The site on this bacterial 2-iminobutanoate/2-iminopropanoate deaminase posed a problem of mixed chemistry. Its helices and loops set nonpolar side chains among glutamates, glutamines and basic residues, so a binder had to cover greasy patches while satisfying the polar groups beside them.

Target sequence: MKNIKITCKNAPKAIGPYSHAVEASGKLLFVSGQLPVDPKTNKFVARGIVEQTQQALMNAKAILKTAGYELTDICKTTVFLSDIQNFTAMNQVYAEILGEVNPARSAFEVANLPLGALVEIELIASK

Starting nanobody: QVQLQESGGGLVQAGGSLRLSCTASGRVSRLFAMGWFRQAPGKEREFVATVYRKVTAPDYADSVKGRFTISRDNAKNTVYLQMNSLKPEDTAVYYCAARDLLSTLGPDEYDYWGQGTQVTVSS

Predicted structure:
């Protein structure tokens, strides 16, 4: 089943790497929020927001692959930031990896993340 | 396949400067980051500095902040490391490294590595 991106003329323009909505009717996969933990060492990635965002997304990609899904099957993401000042750098990494997928997305600041992480990313895929 | 070629190493007195360069060739379109690592005798390889394809702010190890500057020339697929105020502790083999956008390696395990260039800082 193919995810269908929805654009609404009467809603504010999407000004980032996301769609107004994504219609999905396939088999759903819910991926737990991914922290920037190096799966090889099982240790927290202490580098900055750029490395942490890449690691979180690659952890999610590995889980997708295990379940027989690909990045292009992602229909919804939620990005949790410990500091909204990191949004621009996070968004640049996110766009490089997911900008052609354009899932529906929420991104916002939370009070704290586990391990003192700068970012956590959860997602839903459908195919 | 990506190939990396370093140049610019050498011998310099403490307080001096050197400029390293690294040119990438091959399938460079998927590179997320290019940067420098170094390894002193008897020590583990350590991160020095990195630039990113899209993210404008480079990253530096604390030990080199304010002394080293990394920059890039995207037209030449070349990254430069300007090393100022050099100290004997900066003596090491410096390796250029590049990381793929979809790398599955840890943050300091880059996908492609140059052969290294020696930097020696004498007192």
């Amino acid at each position: 089943m193919k995810n269908i991106k929805i654009t609404c003329k009467n809603a504010p323009k999407a000004i980032g790497p996301y769609s107004h909505a994504v219609e999905a009717s396939g088999k759903l996969l819910f991926v737990s929020g991914q922290l920037p933990v190096d799966p090889k060492t099982n240790k927290f990635v202490a580098r900055g927001i750029v490395e942490q965002t890449q690691q979180a997304l690659m952890n999610a990609k590995a889980i997708l692959k295990t379940a027989g899904y690909e990045l292009t099957d992602i229909c919804k993401t939620t990005v949790f930031l410990s500091d909204i000042q990191n949004f621009t750098a996070m968004n640049q990494v996110y766009a490089e990896i997911l900008g052609e997928v354009n899932p529906a997305r929420s991104a916002f600041e939370v009070a704290n993340l586990p391990l003192g992480a700068l970012v956590e990313i959860e997602l839903i895929a459908s195919k | 396949q990506v190939q990396l070629q370093e140049s610019g190493g050498g011998l310099v007195q403490a307080g001096g400067s050197l400029r390293l360069s690294c040119t990438a060739s091959g399938r460079v379109s998927r590179l997320f980051a290019m940067g420098w690592f170094r390894q002193a005798p008897g020590k583990e390889r350590e991160f020095v500095a990195t630039v990113y394809r899209k993210v404008t702010a480079p990253d530096y190890a604390d030990s080199v902040k304010g002394r080293f500057t990394i920059s890039r020339d995207n037209a030449k697929n070349t990254v430069y490391l300007q090393m100022n105020s050099l100290k004997p502790e900066d003596t090491a083999v410096y390796y250029c490294a590049a990381r793929d956008l979809l790398s599955t390696l840890g943050p300091d395990e880059y996908d492609y590595w140059g052969q290294g260039t020696q930097v020696t800082v004498s007192s």

All structures and outcomes here came from computation, and nothing was measured at the bench. Numbering runs sequentially along each chain and follows no antibody scheme.

At the start, nanobody F32 in CDR1 lay against target V50, Q54, V93 and E96. CDR2 formed salt bridges to target R47 and E96, while CDR3 hydrogen-bonded to target Q54. Each mutant was built on and compared with the current lead, initially this starting design.

The swap Y52K in CDR2 ranked far lower. The tyrosine had rested on target V50 and E51 and hydrogen-bonded to E51, and with lysine the nanobody could not be placed reliably. A charge complementary to the glutamate was apparently no substitute for the ring and its hydroxyl.

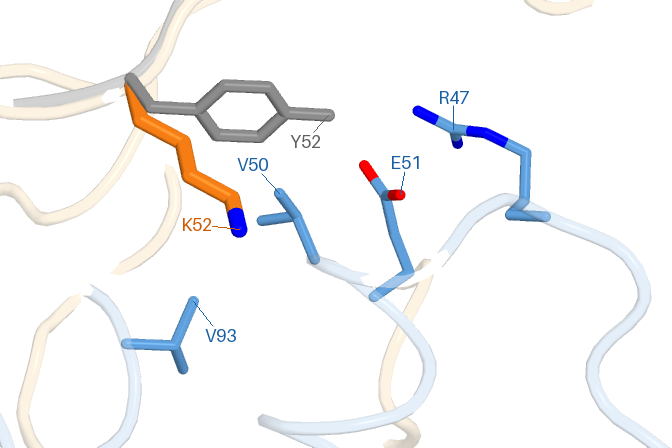
Y52K laid onto the earlier pose, with the old side chain gray, the new one orange, and target R47, V50, E51 and V93 blue. The close-ups each come from a single predicted structure, whose polar contacts are dashed; a bond that most other predictions lack is treated as absent in the text.

L101P in CDR3 weakened predicted binding. The leucine had touched target E96 and I97 while its backbone bonded to target Q54, and the mutant had no dependable pose. Proline lacks an amide hydrogen and restricts the backbone, either of which could have disturbed this arrangement.

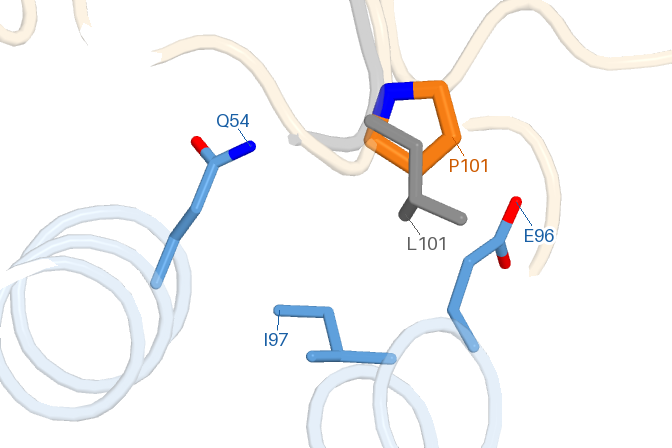
L101P beside target Q54, E96 and I97.

Together, T56Q and D100Y were predicted to be very harmful. Nanobody T56 had only grazed target Q92, and the backbone of D100 had bonded to target Q54. No trustworthy complex emerged. Both new side chains were larger, but neither could be blamed alone.

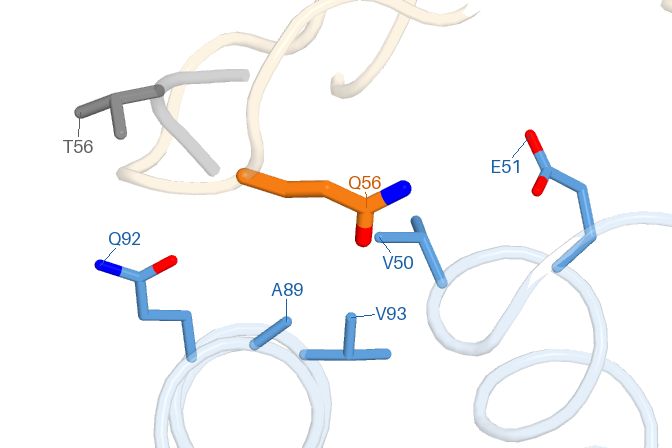
T56Q laid onto the earlier pose, near target V50, E51, A89, Q92 and V93.

The mutant carrying F32L and S103Y ranked far lower. It replaced the ring spanning target V50, Q54, V93 and E96, and put a bulky residue where serine had skimmed target Q54 and M58. Its placement was uncertain, and either lost coverage or new crowding might have been responsible.

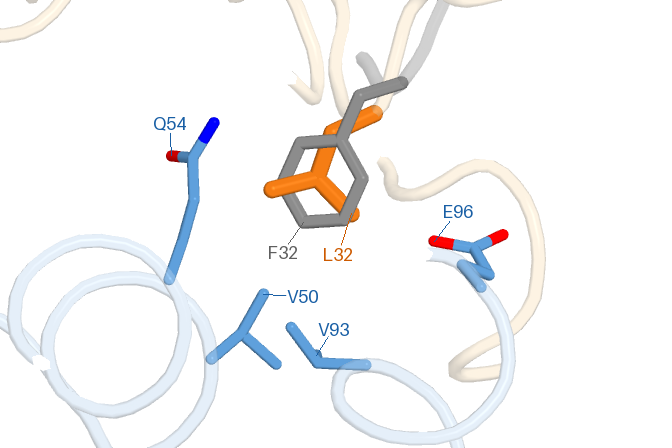
F32L among target V50, Q54, V93 and E96.

P107A in CDR3 strengthened predicted binding, and this mutant became the current lead. Proline had contacted target V45. Alanine kept that contact, reached target E51 and made a backbone hydrogen bond to target Q55. Removing the proline ring frees a backbone amide, which plausibly let the loop pair with the glutamine.

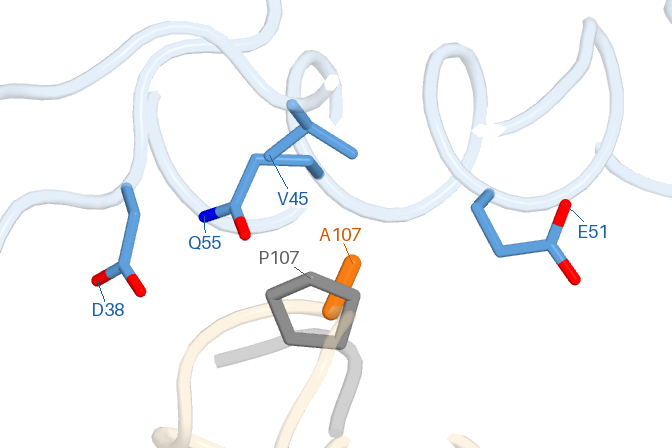
P107A with target D38, V45, E51 and Q55.

R99K in CDR3 left the ranking about the same and was not kept. Arginine had lain against target Q54 and hydrogen-bonded to it, whereas lysine formed a salt bridge with target E51. Nanobody S103 gained a backbone bond to target Q54, and Y110 a hydrogen bond to target E51. One polar network seemed to have replaced another of similar worth.

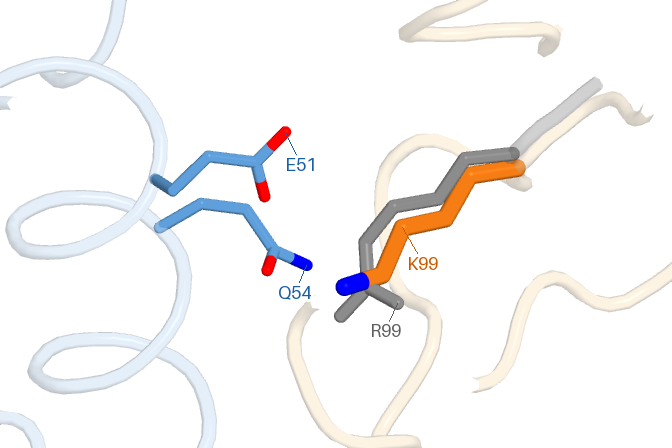
R99K near target E51 and Q54.

The predicted effect of A57E in CDR2 was positive, and the swap was carried forward. Neither alanine nor glutamate held a steady contact with the target, although the backbone of nanobody T104 gained a hydrogen bond to target K40. Any benefit was probably indirect, since local contacts did not explain it.

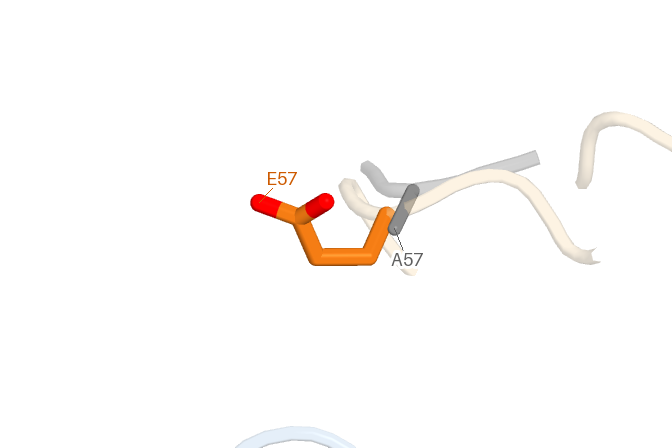
A57E, with no target residue near enough to draw.

Combining G106S with A107F made predicted binding much weaker. Glycine had brushed target D38 and Q55, while alanine had fitted against target E51, Q54 and Q55 and bonded to Q55 through its backbone. The mutant found no reliable pose. This stretch of CDR3 may have lacked room for more bulk, or needed the flexibility of glycine.

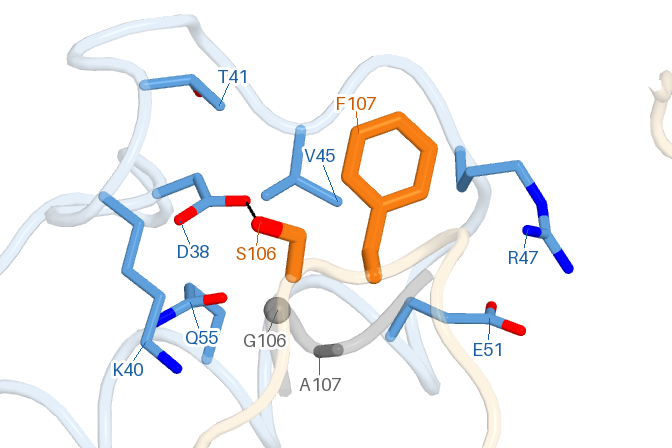
G106S and A107F amid target D38, K40, T41, V45, R47, E51 and Q55.

R30S with L102F ranked higher, and both swaps entered the current lead. CDR1 position 30 had no lasting target contact before or after. L102 in CDR3 had by then none either, but phenylalanine reached target K61 and L71. Nanobody L101 also regained its backbone bond to target Q54, while A107 lost contact with that glutamine. A ring suits a leucine and the hydrocarbon stem of a lysine, which offered a plausible explanation, although the swaps were not tested separately.

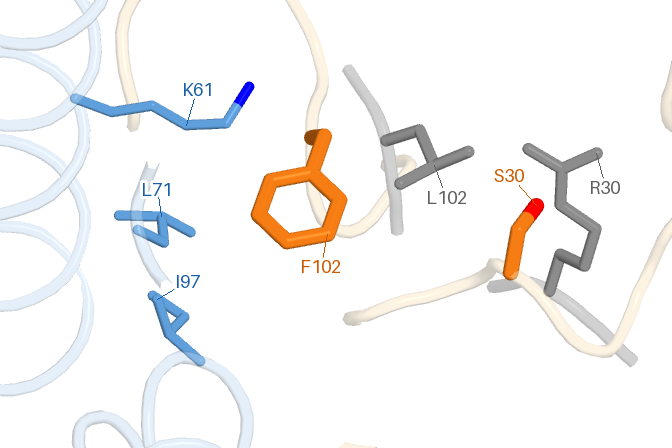
L102F and R30S, with target K61, L71 and I97.

V28I with Y52F had a strongly negative predicted effect. CDR1 position 28 made no steady contact in either form. F52 lay against target V50 and E51 but could not make the tyrosine's hydrogen bond to E51. Bonds from nanobody T56 to target Q92 and from T104 to target K40 also disappeared, despite gains at target A89, Q54 and I97.

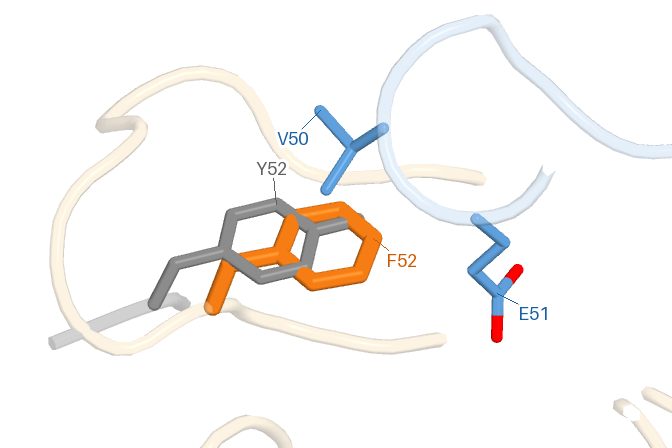
Y52F against target V50 and E51.

Y52N ranked far below the current lead. Tyrosine had covered target V50 while bonding to E51, and the asparagine mutant could not be positioned with confidence. Asparagine can donate a hydrogen bond, but it was probably too short to do both jobs.

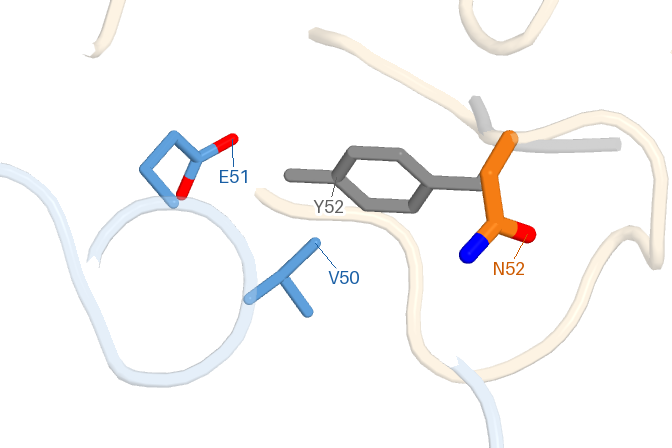
Y52N laid onto the earlier pose, beside target V50 and E51.

Predicted binding was much weaker with Y52L and R53N. These CDR2 swaps removed both the hydroxyl that bonded to target E51 and the charge that paired with target E96. No credible pose remained, and the two losses could not be weighed separately.

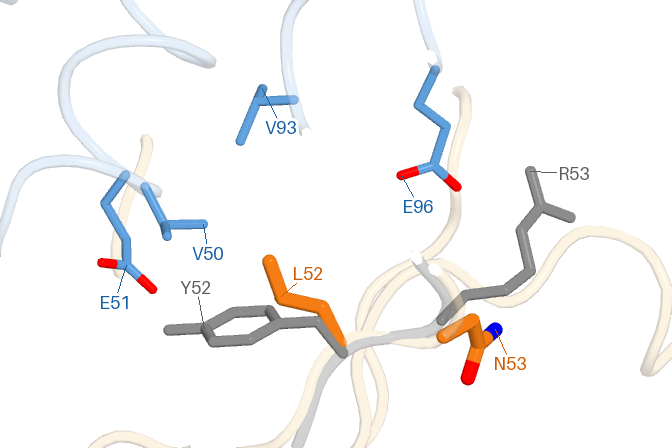
Y52L and R53N laid onto the earlier pose, with target V50, E51, V93 and E96.

Y52F alone was predicted to be very harmful. The ring still met target V50 and E51, but the hydrogen bond to E51 was gone, as were those to target Q92 and K40. The contacts changed just as they had alongside V28I, so that swap was not needed for the decline. The hydroxyl appeared to secure the nanobody in a position that supported bonds elsewhere.

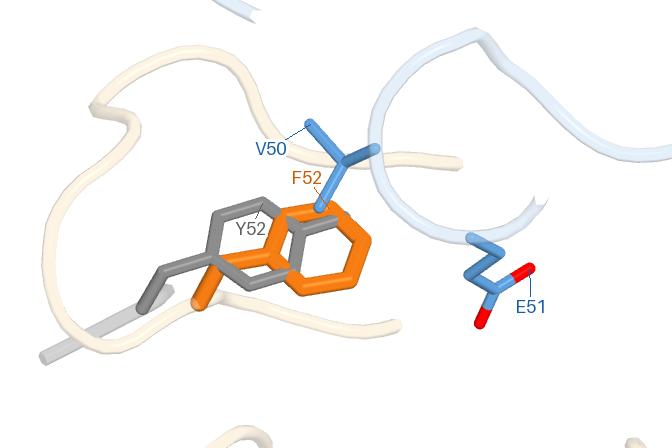
Y52F as a single swap, next to target V50 and E51.

The pair T50I and L101M ranked far lower. Nanobody T50 in CDR2 had made only glancing contact with target R47, while L101 had touched target E96 and bonded to Q54. With no reliable pose for the mutant, the contacts could not show which swap mattered.

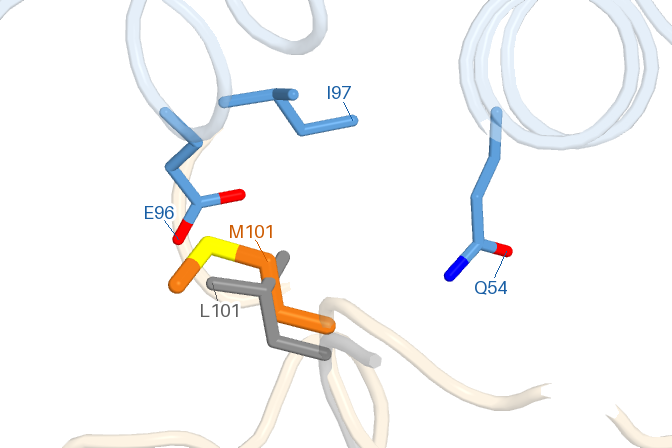
L101M near target Q54, E96 and I97.

For T56V with L101I, the predicted effect was strongly negative. Valine kept the backbone bond to target Q92 but replaced threonine's side-chain hydrogen bond with simple packing. Isoleucine preserved the leucine's contacts and added target I97. Other contacts formed too, but nanobody A107 lost its bond to target Q55, F47 left target R47, and K54 left target E96. The missing hydroxyl or the new branching near the CDR3 backbone could have shifted the fit.

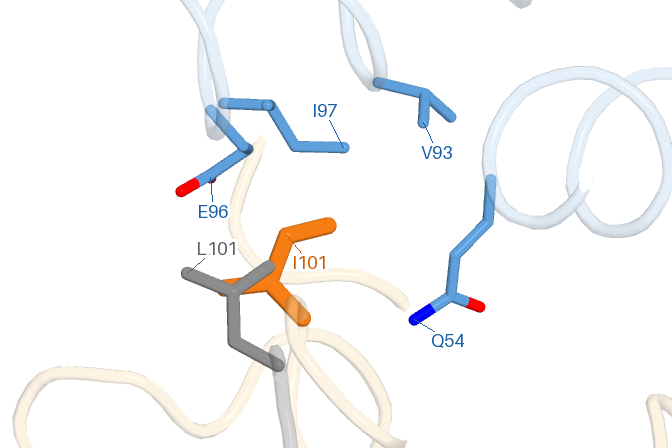
L101I with target Q54, V93, E96 and I97.

D100T in CDR3 ranked lower. Aspartate had scarcely met target Q54, whereas threonine bonded to it through the backbone. Packing on target M58 and I97 and a salt bridge from nanobody D108 to target R47 also appeared. However, the bonds from T56 to target Q92 and from T104 to target K40 were lost, and they may have been worth more.

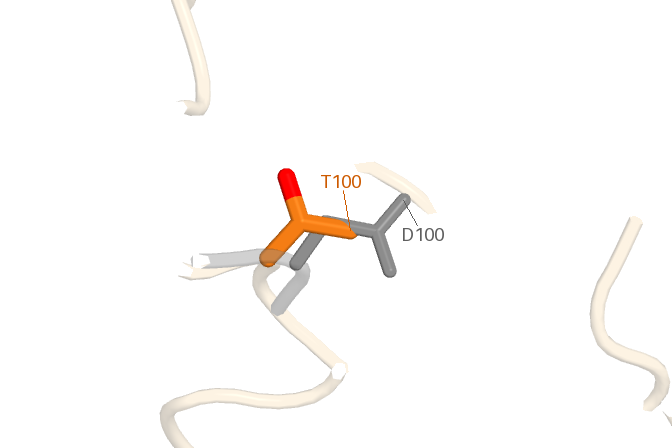
D100T, with no target residue within drawing range.

Restoring two starting residues through F102L and A107P made predicted binding much weaker. Leucine touched target M58 instead of K61 and L71, and proline met target V45 and E51 without bonding to Q55. The bonds to target Q92 and K40 vanished as well. This agreed with the earlier gains at these positions, without separating their contributions.

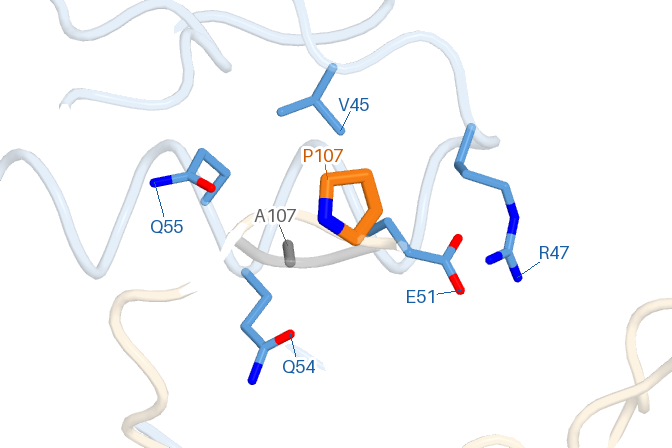
A107P among target V45, R47, E51, Q54 and Q55.

The best design overall carried R30S, A57E, L102F and P107A. It ranked far higher than the start, and its interface was predicted with moderate confidence.

Final sequence: QVQLQESGGGLVQAGGSLRLSCTASGRVSSLFAMGWFRQAPGKEREFVATVYRKVTEPDYADSVKGRFTISRDNAKNTVYLQMNSLKPEDTAVYYCAARDLFSTLGADEYDYWGQGTQVTVSS

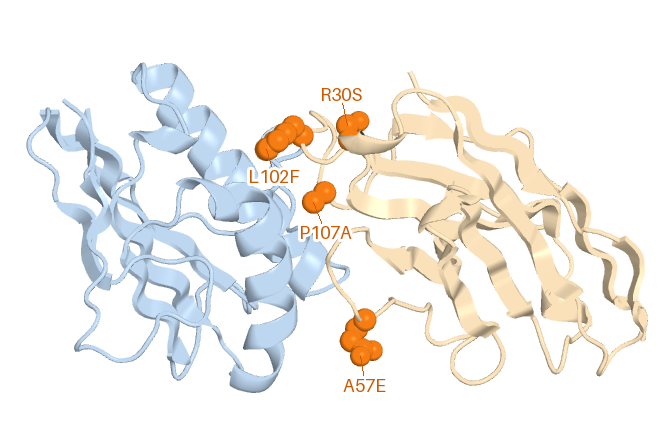
The whole final complex, with the target pale blue, the nanobody pale orange and the side chains changed from the start as orange spheres.

The predictions favored a binder that combined aromatic packing with well-placed hydrogen bonds. The clearest preference was for tyrosine at nanobody position 52, covering target V50 and bonding to E51, where lysine, asparagine and phenylalanine each ranked far lower. Position 107 did best with a small residue whose backbone could bond to target Q55, and glutamate was preferred to alanine at 57 for unclear reasons. Paired swaps gave less direct support for F32 over target V50 and V93, F102 against target K61 and L71, a positive charge at 53 facing target E96, and a hydroxyl at 56 facing target Q92.

The predictions argued against proline at nanobody positions 101 and 107 and, more tentatively, against other replacements for L101 or added bulk at 106 and 107. They also disfavored every mutant that gained new contacts while giving up the hydrogen bonds to target Q92 and K40.